# Mutating a minibinder against NrdR

The target is the bacterial transcriptional repressor NrdR.

Target sequence: MRCPKCGHLDDKVLDSRAAREGASIRRRRQCLACEHRFTTYEEIVKDELRVVKRDGRREEFSRLKLERGLMRACEKRPVSADQIHDLVDQVIESFEGESEVTTEQIGQAVMTRLHRIDDVAYIRFASVYRRFADVNQFLQAVKDMVEK

Starting binder: GEESEELLEEFEEIIQKLIEKAQKIIDEGDDDYFDDDDNNEELIDILSKIYILLALVKASNGLSEVIEMVIKYLKNGDDDPADLYDEVKKKFI

Computed backbone of the complex, before any changes:
């Protein structure tokens, strides 16, 4: 580890202990060049989940953004805050091990689960991802039903 | 027949006007529907309205009475389209 005092790269570990409820290892180190003592924390590297936007931009995944979108879709619907939180937890769990997901993948994971909870909330949420993709197909299906 | 076709044409015309309004907002803006950007709220409302009403007519198999209710709502109502959806689902499902 680079010494914060002199910049030498070699040190020895004097002591190692579990820290932060086992989430990290705290090490006391001594520089082999200047004998300066310093502390480091070692953690398992967790890849932050990135969202690939429709225009190709990458953004850090935000639980809060997803919850706000769901609260908007569920406005005045019989869907509790706890149900929204549980849905978001399930969506995040479904991406365990992934480093990147598209907005389409997030949208589909939400829609699959939301459809079991409330039809209108599902439709409101789905409309954002579909925009106009299915409108002409819906109109043609309605025309076919009426002409029957 | 002919009455049902006229009713469907009116429904399609109203939906197409909503599509044109939403398309103009999209063309004038850069949006992310999950952001806190208030500029997207009108677009979300229009898209939600279009799809709720299309889903309602589709779920009723294009029943002309449901299409009439939807057209009446679109001409006179500022109410949440979700209330219409729930009412039609009760009566016709």
């Amino acid at each position: 580890m680079r010494c914060p005092k002199c910049g030498h790269l070699d040190d020895k570990v004097l002591d190692s202990r579990a820290a932060r409820e086992g989430a990290s290892i705290r090490r006391r180190r001594q520089c082999l060049a200047c004998e300066h003592r310093f502390t480091t924390y070692e953690e398992i590297v967790k890849d932050e989940l990135r969202v690939v936007k429709r225009d190709g931009r990458r953004e850090e995944f935000s639980r809060l953004k997803l919850e706000r979108g769901l609260m908007r879709a569920c406005e005045k619907r019989p869907v509790s805050a706890d149900q929204i939180h549980d849905l978001v937890d399930q969506v995040i769990e479904s991406f365990e091990g992934e480093s990147e997901v598209t907005t389409e993948q997030i949208g589909q994971a939400v829609m699959t689960r939301l459809h079991r909870i409330d039809d209108v909330a599902y439709i409101r949420f789905a409309s954002v991802y579909r925009r106009f993709a299915d409108v002409n197909q819906f109109l043609q299906a309605v025309k076919d039903m009426v002409e029957k | 027949g002919e009455e049902s076709e006229e009713l469907l044409e009116e429904f399609e015309e109203i939906i197409q006007k909503l599509i044109e309004k939403a398309q103009k907002i999209i063309d004038e803006g850069d949006d992310d529907y999950f952001d806190d950007d208030d500029n997207n709220e009108e677009l979300i409302d229009i898209l939600s309205k279009i799809y709720i009403l299309l889903a309602l007519v589709k779920a009723s198999n294009g029943l002309s009475e449901v299409i009439e209710m939807v057209i009446k709502y679109l001409k006179n109502g500022d109410d949440d389209p979700a209330d219409l959806y729930d009412e039609v689902k009760k009566k016709f499902i």

All structures and binding effects described here were computed, and none was measured.

## Step 1: I44M + I50A

Predicted affinity decreased with I44M + I50A. Binder I44, in helix 2, had rested against target R72 and V128, while I50 grazed target F132 and V135. The variant could not be placed reliably, leaving the cause uncertain, and the starting design remained the current lead.

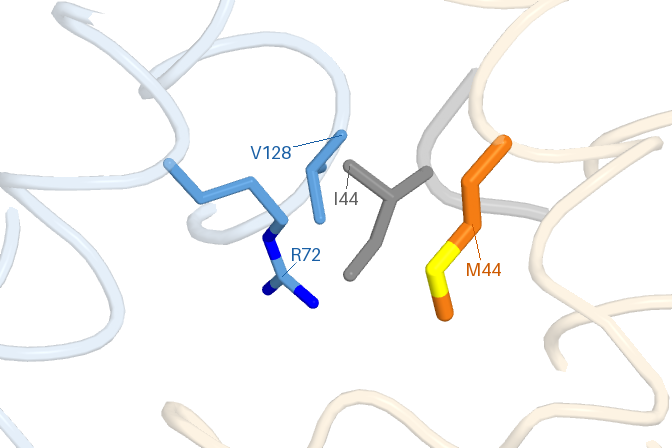
I44M beside target R72 and V128, with the old side chain gray, the new one orange and target residues blue. Only one of the repeated predictions is pictured each time, with dashes for its possible hydrogen bonds; the text goes by what most predictions agree on, which may be fewer bonds.

## Step 2: I19A + K58R

I19A + K58R left predicted affinity essentially unchanged and was not kept. Shortening I19 in helix 1 removed its packing against target F132 and V135, while R58 settled against target M145, which the lysine had only brushed. The effects may have been small or offsetting.

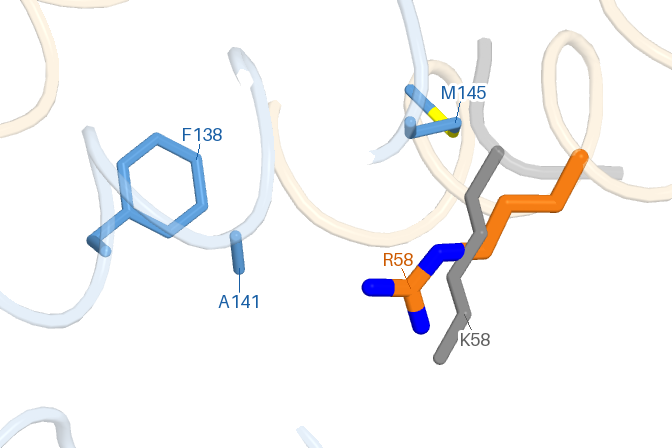
K58R with target F138, A141 and M145.

## Step 3: S4R + L47K

S4R + L47K increased predicted affinity and became the current lead. R4 packed against target V146 and hydrogen-bonded to its backbone. K47, in helix 2, kept the leucine's contact with target F132, lost R131 and bonded to the target's S127 backbone. Both new residues can lay a long hydrocarbon stem on a surface while donating a hydrogen bond, which may explain the gain.

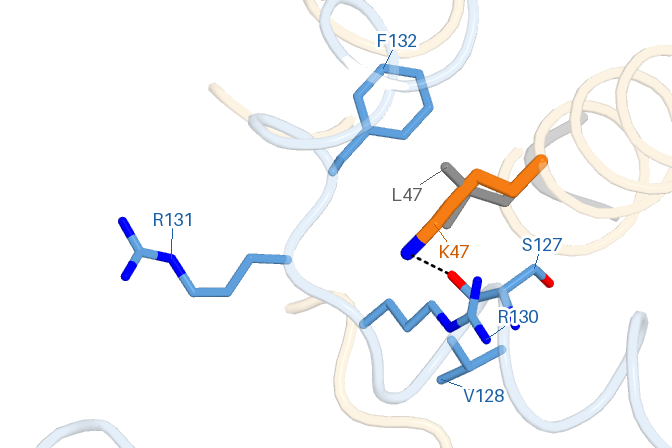
L47K with target S127, V128, R130, R131 and F132.

## Step 4: E12D + F34K + V57R + I67K

Predicted affinity fell sharply with E12D + F34K + V57R + I67K, and no dependable pose emerged. In the current lead, E12 paired with target K143, F34 lay against target K65 and L66, and V57 and I67 covered target V142 and V146. Replacing hydrophobic residues with positive charges plausibly spoiled that packing.

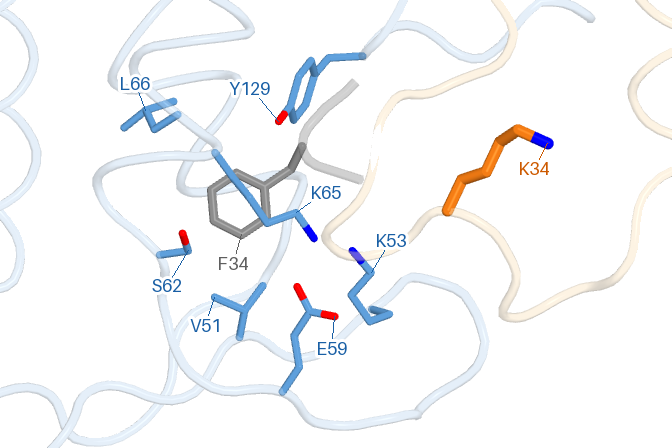
F34K, with the variant laid onto the earlier pose, near target K65, L66 and Y129.

## Step 5: A22L + I52A

A large decrease in predicted affinity followed A22L + I52A. A22 had sat against target F132, and I52 against target I123. Leucine may have crowded the first site, or alanine left a gap at the second, but without a trustworthy pose neither could be confirmed.

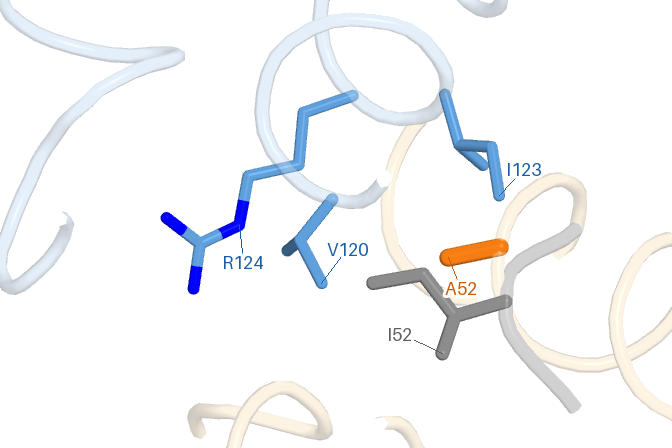
I52A with target V120, I123 and R124.

## Step 6: I19M + Q23T + L54E + D86L

I19M + Q23T + L54E + D86L greatly decreased predicted affinity and left the pose uncertain. I19 and, marginally, Q23 had touched target F132. L54E put a charge where leucine had met hydrophobic target F138 and L139, and D86L removed the acid paired with target R77. Either could have been costly.

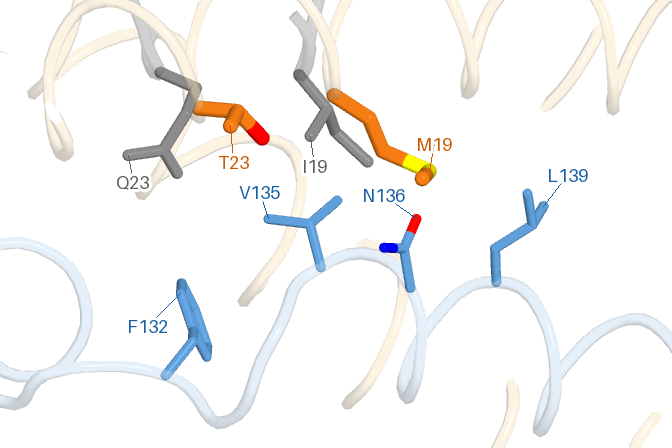
I19M and Q23T with target F132, V135, N136 and L139.

## Step 7: L8Y + I44F

Predicted affinity increased with L8Y + I44F, making this the current lead. Y8, in helix 1, kept target K143 and V146, exchanged E147 for V142 and hydrogen-bonded to the K143 backbone. F44 retained target R72 and V128 and also reached R124. The broad rings probably covered these surfaces better, though their separate contributions were unknown.

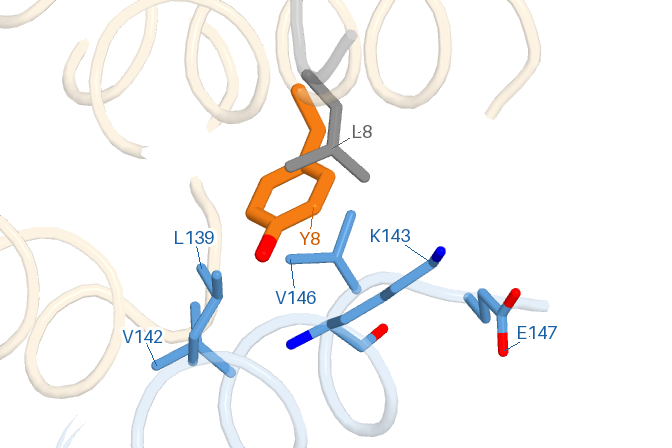
L8Y with target L139, V142, K143, V146 and E147.

## Step 8: R4I + Y8Q + E12D + F44E

R4I + Y8Q + E12D + F44E decreased predicted affinity steeply. I4 lost hold of target V146, Q8 left target V142 and K143, and D12 touched target K143 without the former salt bridge. E44 paired with target R72 but gave up R124 and V128, suggesting that a charge pair was a poor substitute for ring packing.

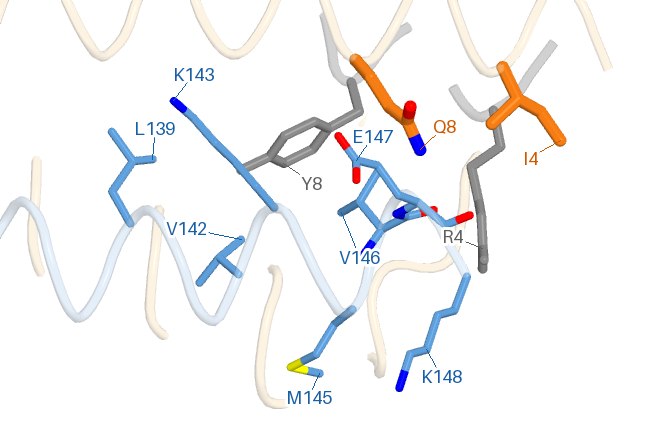
Y8Q and R4I with target V142, K143, V146 and E147.

## Step 9: I26F + D32N + I52L + V57T

Predicted affinity held steady with I26F + D32N + I52L + V57T, so the current lead stayed. F26 lost target F132, N32 lost the salt bridge to target K53, and T57 only skimmed target V142. L52 added target V120 to its I123 contact, perhaps compensating.

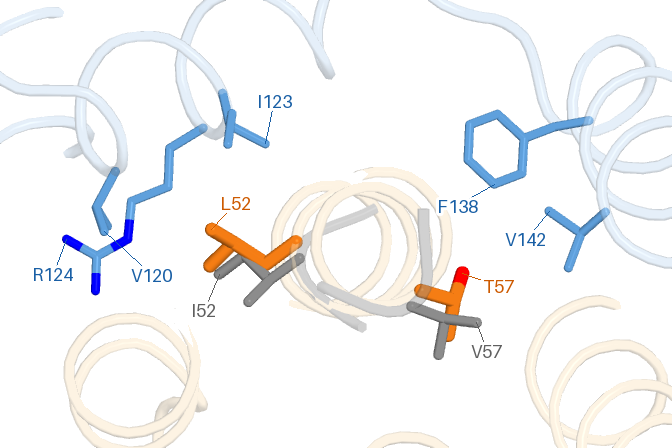
I52L and V57T with target V120, I123, R124, F138 and V142.

## Step 10: E9L + F34Y + D35F + Y51F

With E9L + F34Y + D35F + Y51F, predicted affinity increased and the variant became the current lead. In the binder's loop, Y34 hydrogen-bonded to target R54 and packed against T103 and Y129. F35 covered target G69, F125 and V128, where the aspartate had made no lasting contact, a plausible source of the gain. F51 kept target S127 and V135 while trading F132 and F138 for R130. L9, like the glutamate before it, stayed off the target.

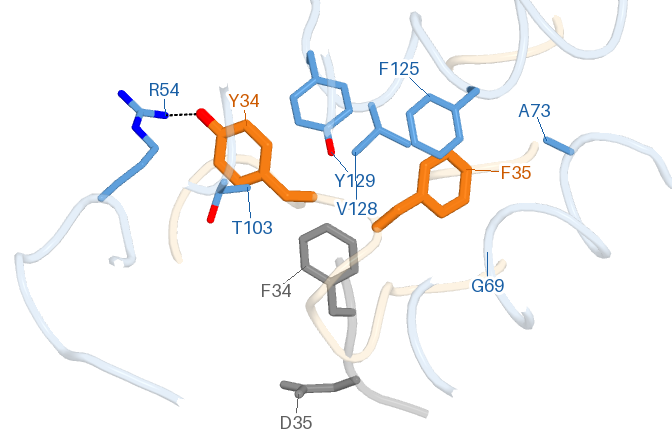
F34Y and D35F, with the old binder laid onto the new pose, near target R54, G69, T103, F125, V128 and Y129.

## Step 11: E12N + Q23H + F51L + L54P

Predicted affinity dropped heavily with E12N + Q23H + F51L + L54P. H23 gained packing against target F132, but N12 loosened from target L139, L51 lost target R130, and P54 lost target V135 and F138. Proline lacks the backbone hydrogen that a helix needs, so it may also have distorted helix 2.

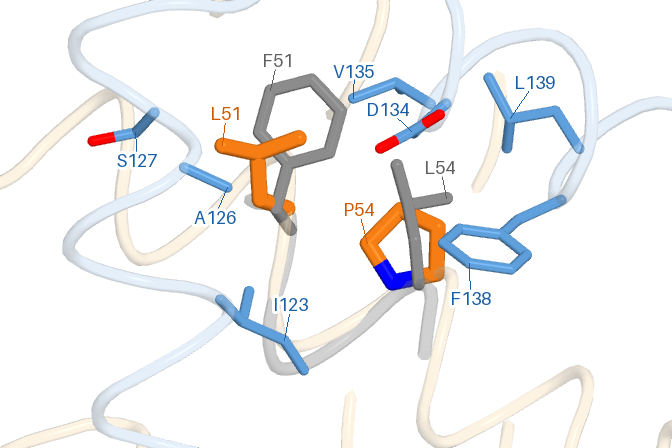
F51L and L54P with target S127, V135, F138 and L139.

## Step 12: I26A + A59K

I26A + A59K made no clear difference to predicted affinity and was set aside. A26 no longer reached target F132, although binder Q23 now did. K59 formed a new salt bridge with target D119, without any evident net benefit.

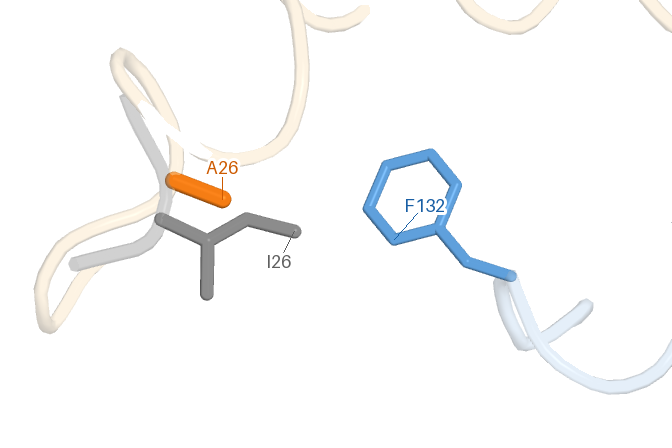
I26A beside target F132.

## Step 13: I19V + D37S

Predicted affinity stayed level with I19V + D37S, as did the choice of lead. The smaller valine preserved the packing against target F132 and V135, and D37 had only a faint contact with target K53 to lose.

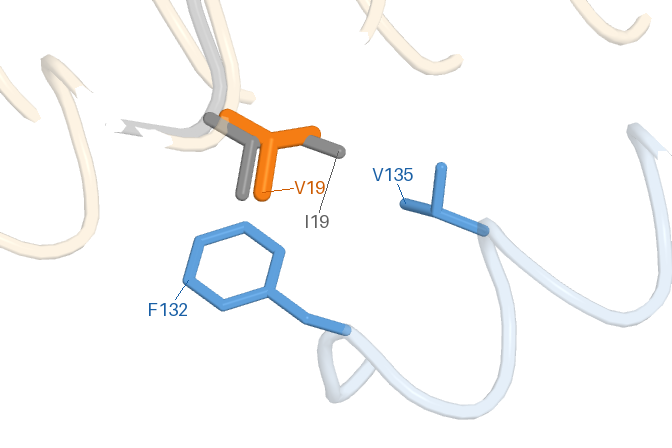
I19V with target F132 and V135.

## Step 14: Y33D + Y34F

Y33D + Y34F had little effect on predicted affinity and was not adopted. D33 exchanged glancing contacts for a salt bridge with target K53. F34, lacking the hydroxyl, left target R54 for G69, F125 and V128, while binder F35 lost target F125. The loop apparently had more than one workable arrangement.

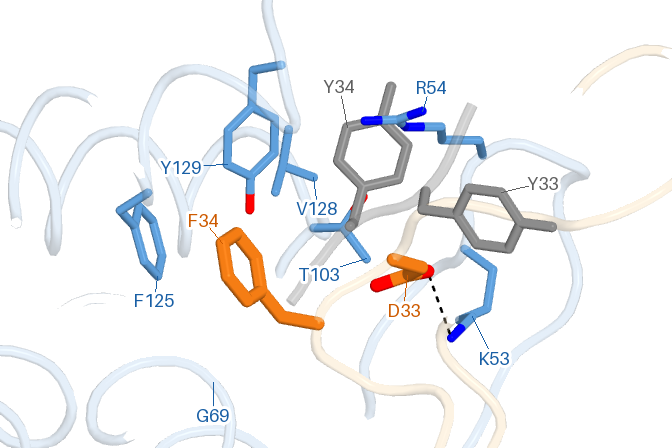
Y34F and Y33D with target K53, R54, G69, F125, V128 and Y129.

## Step 15: E5Q + I26A + D38S + K47H

Predicted affinity decreased greatly with E5Q + I26A + D38S + K47H. Q5 removed a like-charge approach to target E147, and A26 still touched target F132. However, S38 lost the salt bridge to target R68, and H47 kept the backbone bond to target S127 but not to R130. Since I26A had been tolerated in step 12, these polar losses were likelier causes.

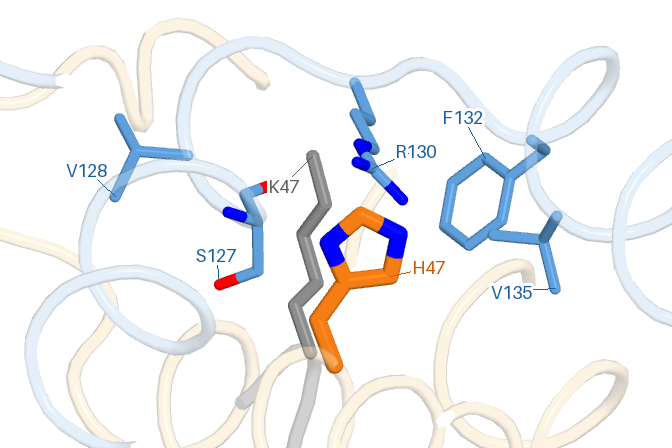
K47H with target S127, V128, R130, F132 and V135.

## Step 16: R4K + E12D

R4K + E12D decreased predicted affinity. The shorter side chains slipped to the margins of target V146 and L139, respectively. Each mutation conserved charge, so reach was probably what mattered.

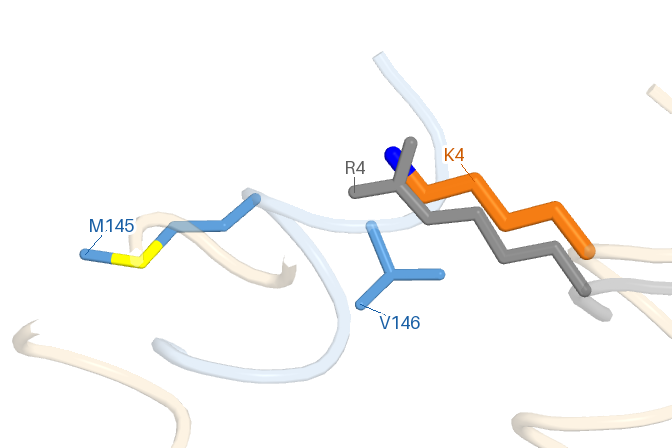
R4K with target M145 and V146.

## Step 17: S48E + K89H

A decrease in predicted affinity came with S48E + K89H. E48 added a salt bridge to target R124, while H89, in helix 4, lost the one to target D119. Histidine is shorter than lysine and mostly uncharged, so that loss may have outweighed the gain.

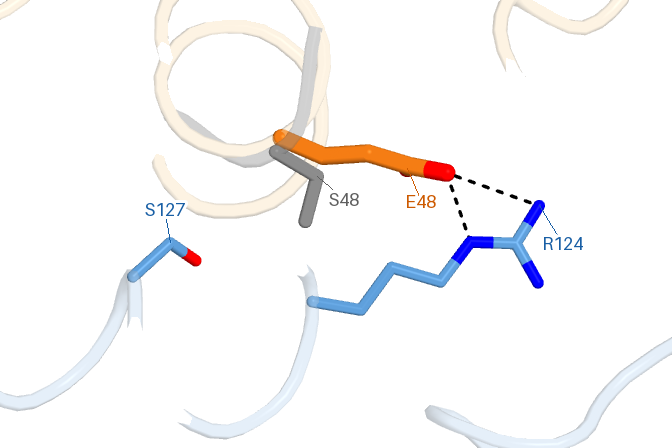
S48E with target R124 and S127.

## Step 18: E41D + D45N

Predicted affinity barely moved with E41D + D45N, and the current lead stood. The salt bridge to target R72 passed from binder position 45 to 41, suggesting that either position could supply the acid.

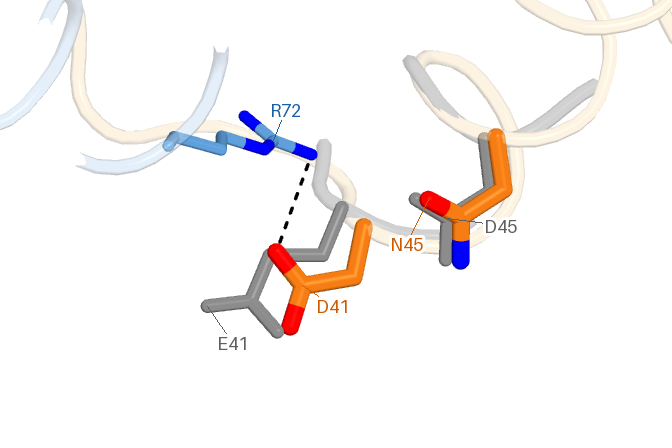
E41D and D45N with target R72.

## The final design

The best design came from step 10 and carried S4R + L8Y + E9L + F34Y + D35F + I44F + L47K + Y51F. Its predicted affinity was far above that of the start, and its interface was modelled with confidence.

Final binder: GEEREELYLEFEEIIQKLIEKAQKIIDEGDDDYYFDDDNNEELFDIKSKIFILLALVKASNGLSEVIEMVIKYLKNGDDDPADLYDEVKKKFI

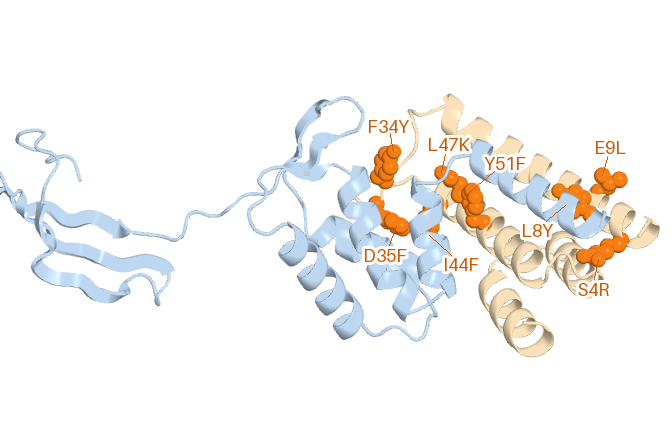
The final complex, with the target pale blue, the binder pale orange and the mutated side chains as orange spheres.

## What NrdR wants from a binder

The predictions favored aromatic coverage: binder Y8 over target L139, V142 and V146, F35 and F44 around target V128, a ring at 34, and F51 against target S127 and V135. Hydrophobic residues at binder 52 and 54 suited target I123, F138 and L139. Mutations always came in groups, so these preferences remain inferences.

Long polar side chains were favored at binder R4, E12 and K47, reaching target V146, L139 and the S127 and R130 backbones. Binder K89 complemented target D119, and acids at 38, 86 and either 41 or 45 matched target R68, R77 and R72. Binder positions 19 and 26 tolerated smaller residues.

The predictions argued against shortening residues 4, 12, 47 or 89, swapping hydrophobic contacts at 44 or 54 for charges, and putting proline in helix 2. An extra salt bridge was no guarantee of higher predicted affinity.